# Fitting a minibinder to an Agathobaculum four-helix bundle

The target, a four-helix bundle protein from Agathobaculum: MSQNSILLEKSLHFSVRIVKLHRLLHRHEDDLSAELLKHAAAIGSAVSCADCALSRRDLAESLNEALRETAQTEYWLRLLTLTDDVDVRTGASLLSDCTELRRLLTAAASAAN

The starting 63-residue minibinder: MTPEEFAELFAEAVREREREGGSPGQTFLDLAALFAEAAEESGDDSEAGKSLLERAADELFEE

The site spans the target's N-terminus, its Ala50 to Leu63 stretch and the end of its last helix, met mainly by the binder's second and third helices. Structures and outcomes here are predictions, with no measured affinities behind them. Each variant is compared with the template, the best design so far, and every changed residue is the binder's.

## The second helix and its neighbors

Is the variant with Ser23 to Asn, Gly25 to Asn, Glu54 to Asp and Phe61 to Leu a downgrade? Yes, a large predicted one, with no reliable pose. In the template, Ser23 and Gly25 hydrogen-bond to the target's backbone at Asp51 and Ala53. This close approach may leave little room for asparagine.

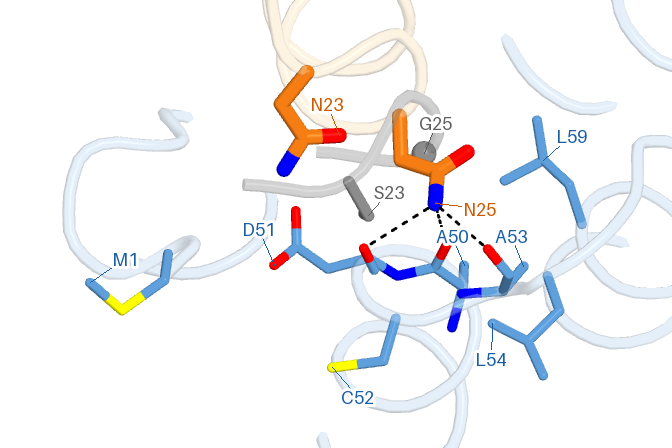
Gly25 to Asn and Ser23 to Asn near target Asp51 and Ala53, with old side chains gray, new ones orange and target residues blue. Throughout, dashed lines are the polar contacts of just the one model drawn; only those that persist from model to model count as bonds in the text.

Will Leu29 to Tyr, Asp30 to His, Ala36 to Gly and Phe61 to Thr make binding worse? Yes, far worse in the prediction, and the docking is uncertain. Leu29 nestles among target Ser5, Ala50, Asp51 and Leu63, where tyrosine may be too bulky, though any of the changes could contribute.

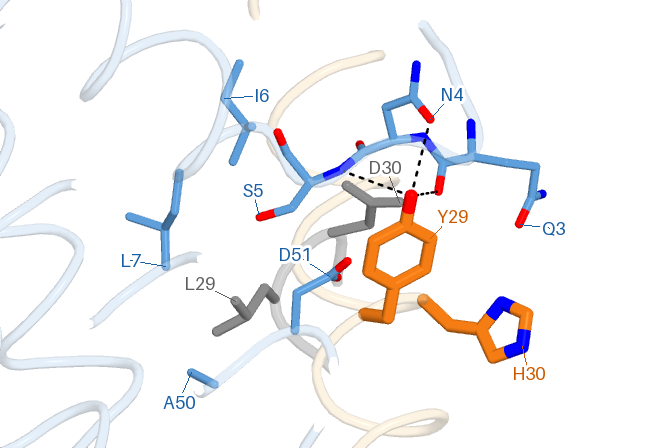
Leu29 to Tyr and Asp30 to His beside target Ser5, Ile6 and Asp51.

Are Gln26 to Leu, Phe28 to Lys and Ala33 to Gln beneficial? No, they are modelled as very detrimental, leaving no trustworthy pose. Leucine cannot make Gln26's side-chain bond to target Gln3, and lysine brings charge where Phe28 covers greasy target Leu59, Ala108, Ala111 and Ala112.

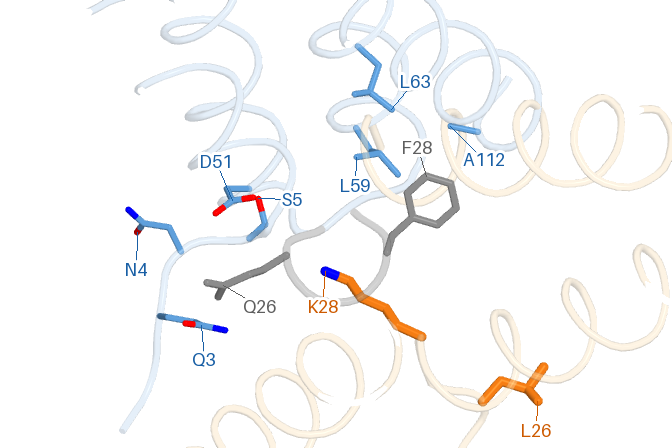
Gln26 to Leu and Phe28 to Lys, laid onto the earlier pose near target Gln3 and Leu59.

Which binds more strongly, the template or a variant with Ala36 to Val, Glu54 to Val and Ala57 to Ser? Neither; their predictions look equivalent. Val36 rests on target Leu104, which alanine only grazes. Val54 keeps the contact with target Ala111, while Ser57 eases off target Arg56.

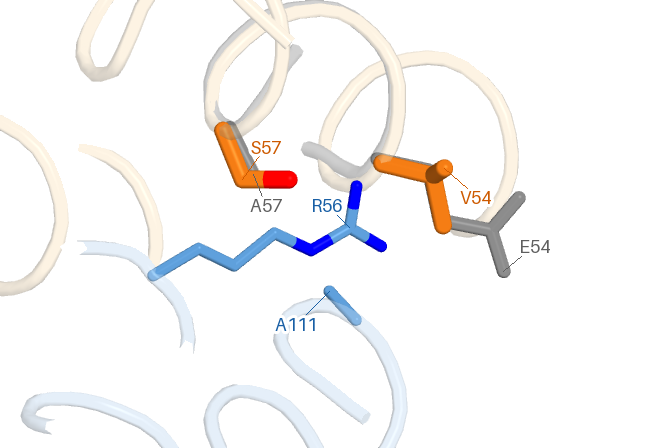
Glu54 to Val and Ala57 to Ser beside target Arg56 and Ala111.

Do Ser23 to Phe, Leu29 to Val, Ala57 to Tyr and Glu63 to Tyr amount to a downgrade? Yes, a steep computed one, without a dependable pose. Valine may underfill Leu29's niche, and the rings at 23 and 57 could crowd target Asp51 and Arg56.

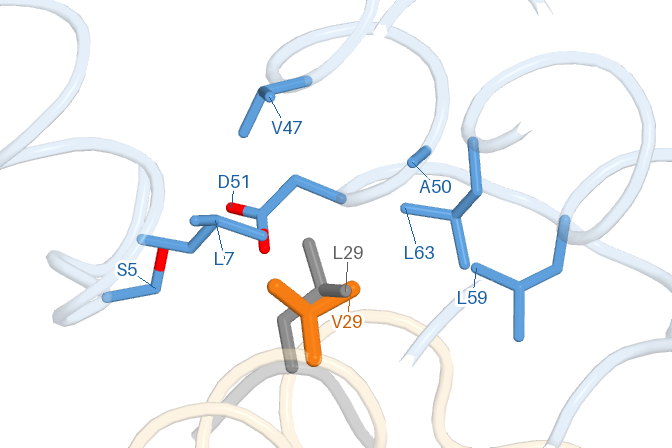
Leu29 to Val among target Ser5, Ala50, Asp51 and Leu63.

Will Ala36 to Val alone bind worse? No, it is expected to bind about equally. Valine again reaches target Leu104 and binder Ala32 gains contact with target Ala108, but the extra packing brings no clear advantage.

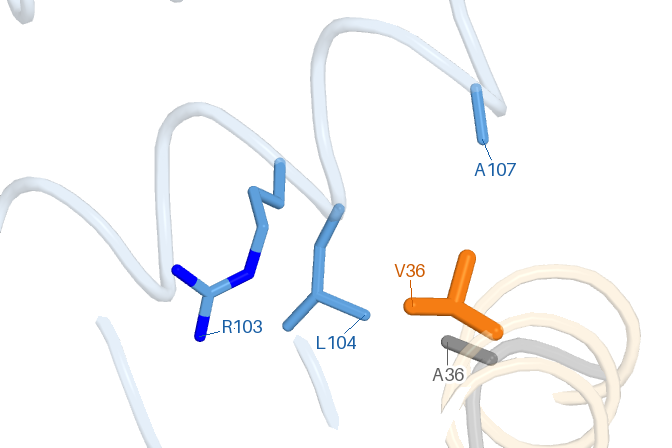
Ala36 to Val next to target Leu104.

## The rim and the target's last helix

Do Pro24 to Asn, Glu40 to Lys, Lys50 to Glu and Phe61 to Val help? No, they are predicted to hurt badly, and no convincing pose emerges. Valine has less surface than Phe61 to cover target Leu54 and Leu59, and Lys40 may repel target Arg103.

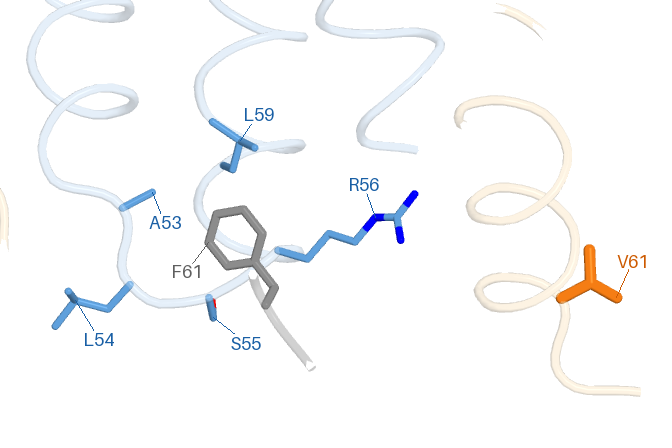
Phe61 to Val, laid onto the earlier pose near target Leu54, Arg56 and Leu59.

How does the variant with Ala13 to Lys, Glu40 to Asp and Ala56 to Lys rank? It appears stronger in the model and becomes the template. Asp40 settles against target Arg103, which the longer glutamate only brushes, while neither lysine holds a target contact.

The binder's Arg17 now hydrogen-bonds to the backbone of target Gln3 and Asn4, and its Gln26 to target Ser2, although Gly25 loses its bond. No single change can take the credit.

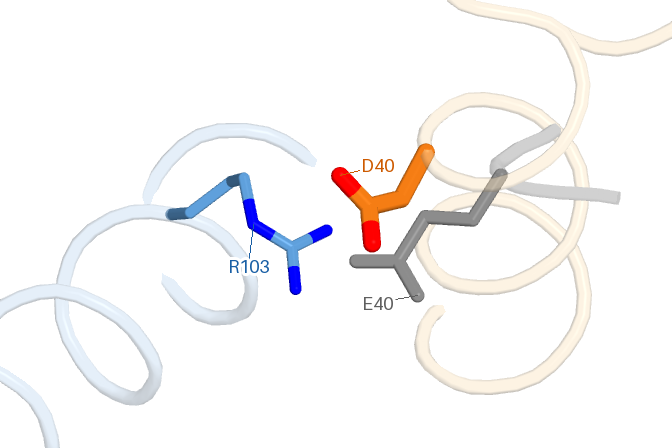
Glu40 to Asp beside target Arg103.

Is combining Phe28 to His, Asp30 to Leu, Ala33 to Ile and Asp40 to Glu a step down? Yes, a big predicted one, with the pose in doubt. Histidine is more polar than Phe28, leucine cannot make Asp30's bond to the backbone of target Ile6, and Ile33 may crowd that same residue.

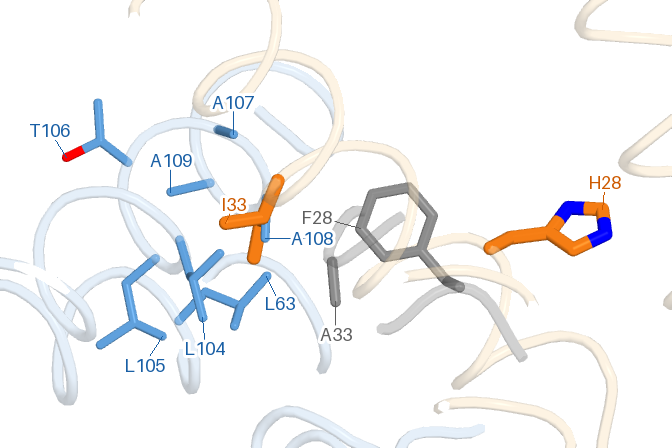
Phe28 to His and Ala33 to Ile, laid onto the earlier pose near target Leu104 and Ala108.

## The target's N-terminus and Leu104

Will Asp30 to Asn weaken binding? Yes, greatly, by prediction. Asparagine keeps the bond to target Ile6, but the bonds from binder Arg17 and Gln26 to target Gln3, Asn4 and Ser2 disappear. The aspartate's charge may organize this network, perhaps by positioning Arg17.

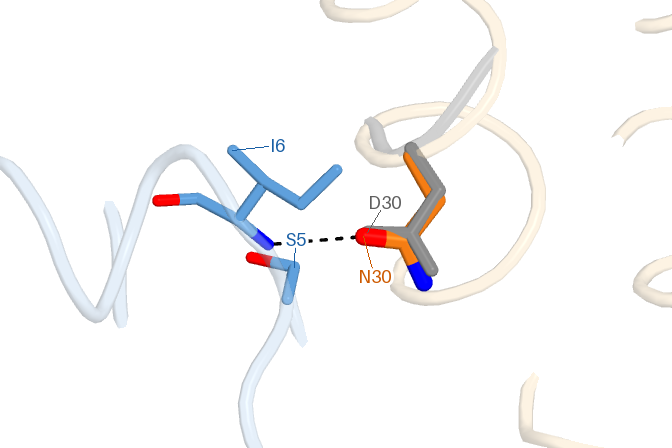
Asp30 to Asn beside target Ser5 and Ile6.

Is Ala36 to Val beneficial on this template? Yes, the model favors it, and it is carried forward. Both side chains touch target Leu104, but with valine, binder Leu29 reaches target Leu7 and binder Glu20 bonds to target Gln3. Contacts from positions 36 and 40 to target Arg103 fade. This change made little difference earlier, so its value seems to depend on the surrounding sequence.

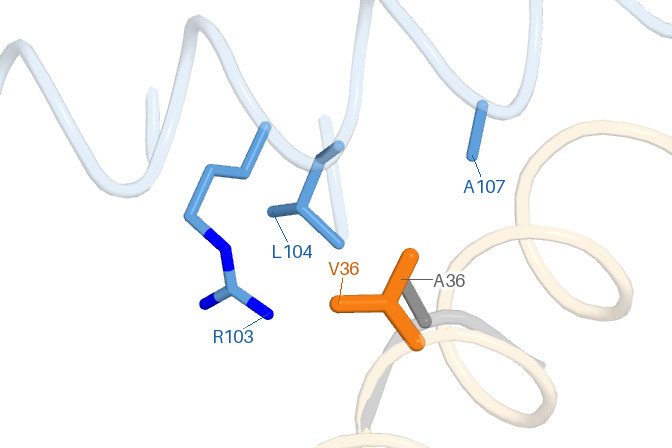
Ala36 to Val near target Arg103, Leu104 and Ala107.

Which is stronger, the template or the variant with Arg17 to Phe, Glu20 to Gln and Asp30 to Asn? The template, as computed. Positions 17 and 20 both let go of the target's N-terminus, and phenylalanine has no donor to replace arginine's hydrogen bonds. Asn30 keeps its bond to target Ile6 but lacks the charge.

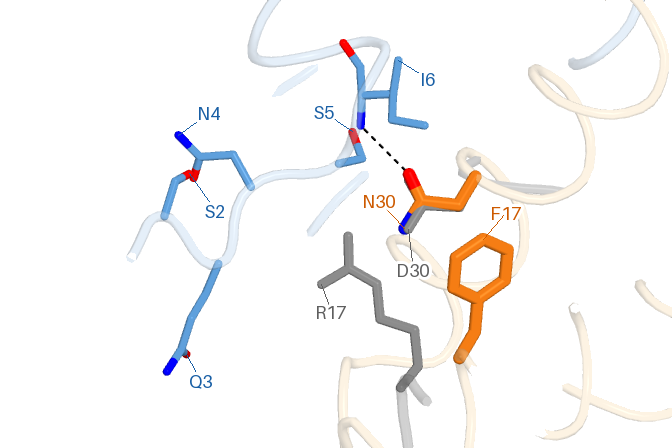
Asp30 to Asn and Arg17 to Phe along target Ser2 to Ile6.

## The third helix

Is the variant with Gln26 to Met, Ala32 to Val, Asp58 to Asn and Phe61 to Pro a downgrade? Yes, a severe predicted one, and the pose shifts. Met26 makes no lasting contact, and Asn58 reduces the salt bridge with target Arg56 to a hydrogen bond. Pro61 loses target Leu59, while Val32 adds contact with target Ala107.

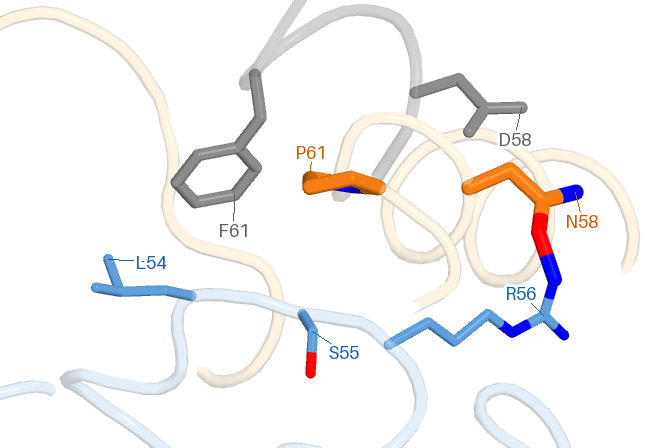
Phe61 to Pro and Asp58 to Asn near target Leu54 and Arg56, with the old binder laid onto the new pose.

Will Glu20 to Gln, Asp44 to Gln, Lys50 to Met and Glu54 to Asn bind worse? No, better by prediction, giving a new template. Where lysine has no stable contact, Met50 lies across target Ala107, Ser110 and Ala111. Asn54 trades packing on target Ala111 for a bond to its backbone. These two plausibly drive the gain, since Gln20 loosens its hold and Gln44 stays clear of the target, but neither is tested alone.

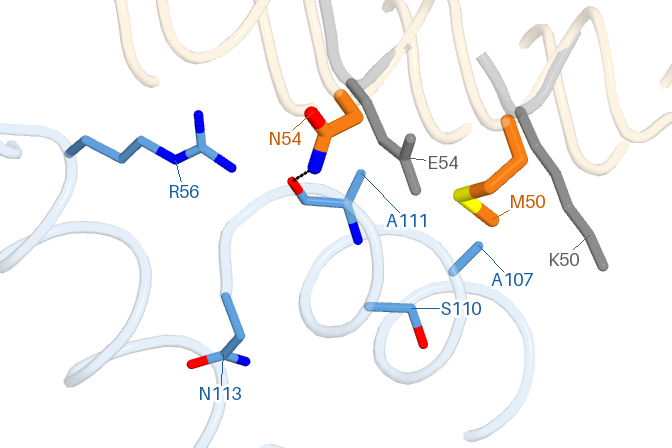
Glu54 to Asn and Lys50 to Met against target Ala107, Ser110 and Ala111.

Are Leu29 to Trp, Ala57 to Asp and Asp58 to Ser helpful? No, they are modelled as highly detrimental, with no credible pose. Tryptophan probably overfills the niche by target Leu7 and Leu63, and Ser58 cannot form a salt bridge with target Arg56.

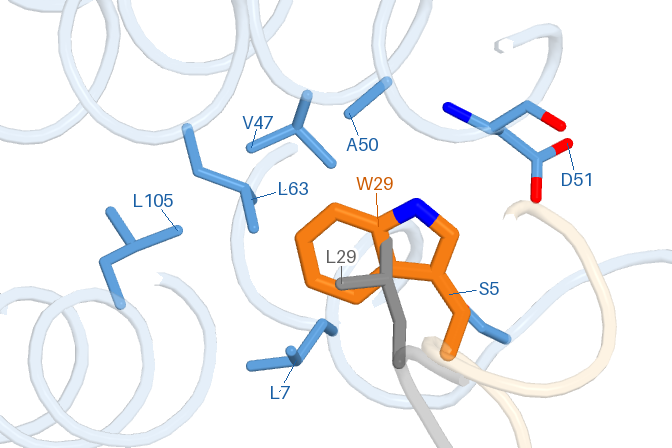
Leu29 to Trp among target Leu7, Ala50 and Leu63.

## Around the start of the second helix

How do Ala11 to Glu, Asp30 to Asn and Ser51 to Arg compare with the template? The template is predicted to bind more strongly. Binder positions 11 and 51 never settle on the target. With Asn30, binder Arg17 again loses its bonds to target Gln3 and Asn4, which points to the missing charge.

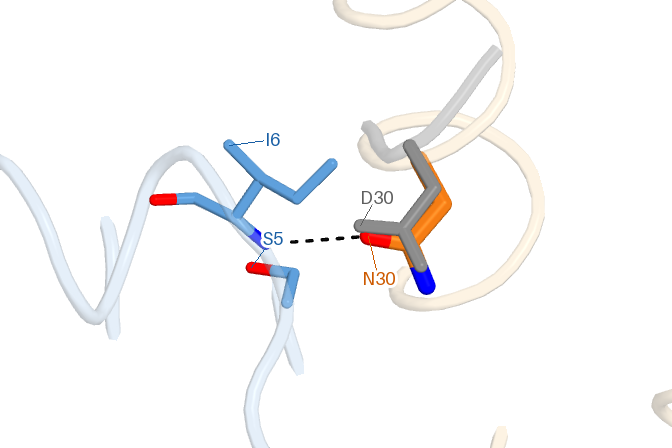
Asp30 to Asn next to target Ser5 and Ile6.

Do Arg17 to Asn, Ser23 to Thr, Gln26 to Tyr and Phe28 to Tyr make a downgrade? Yes, a large computed one. Thr23 keeps its bond to target Asp51, and Tyr28 adds backbone bonds to target Ala108 and Ala112. But Asn17 loses contact, and Tyr26 packs on the target's N-terminus without glutamine's bonds to Ser2 and Gln3, losses that likely outweigh the additions.

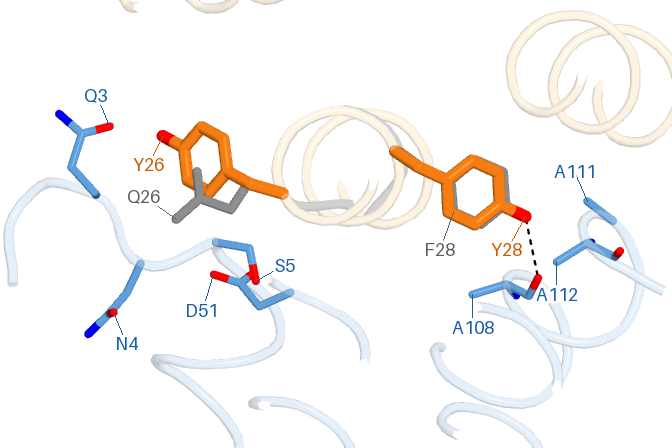
Phe28 to Tyr and Gln26 to Tyr near target Gln3, Asp51, Ala108 and Ala112.

## What this target wants

The best design carries Lys13, Gln20, Val36, Asp40, Gln44, Met50, Asn54 and Lys56, and is predicted to bind far better than the start: MTPEEFAELFAEKVRERERQGGSPGQTFLDLAALFVEAADESGQDSEAGMSLLNRKADELFEE

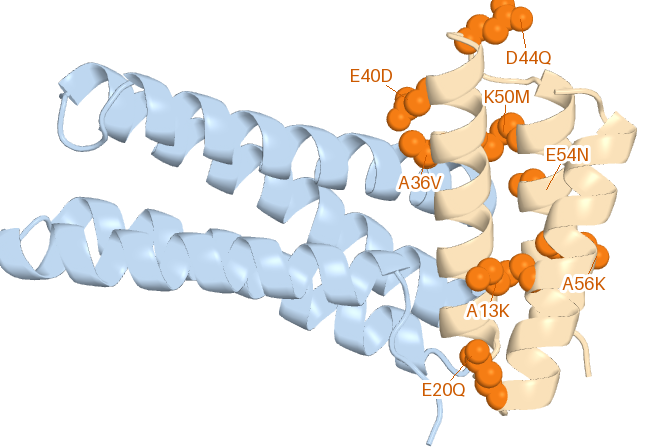
The final complex, target pale blue and binder pale orange, with side chains that differ from the start as orange spheres.

The predictions favor a hydrophobic center on the binder: Phe28 and Leu29 between the target's helices, Phe61 over target Leu54 and Leu59, Val36 on target Leu104, and Met50 along the last helix.

Around it they favor specific polar partners. Binder Arg17, Gln26 and Asp30 hold the target's N-terminus, Ser23 and Asn54 bond to its backbone, and Asp40 and Asp58 form salt bridges with target Arg103 and Arg56 in the final model.

The clearest thing to avoid is neutralizing Asp30. Resizing Leu29, shrinking Phe61, making Phe28 more polar and replacing Arg17 or Gln26 also fare poorly in the predictions, though always alongside other changes.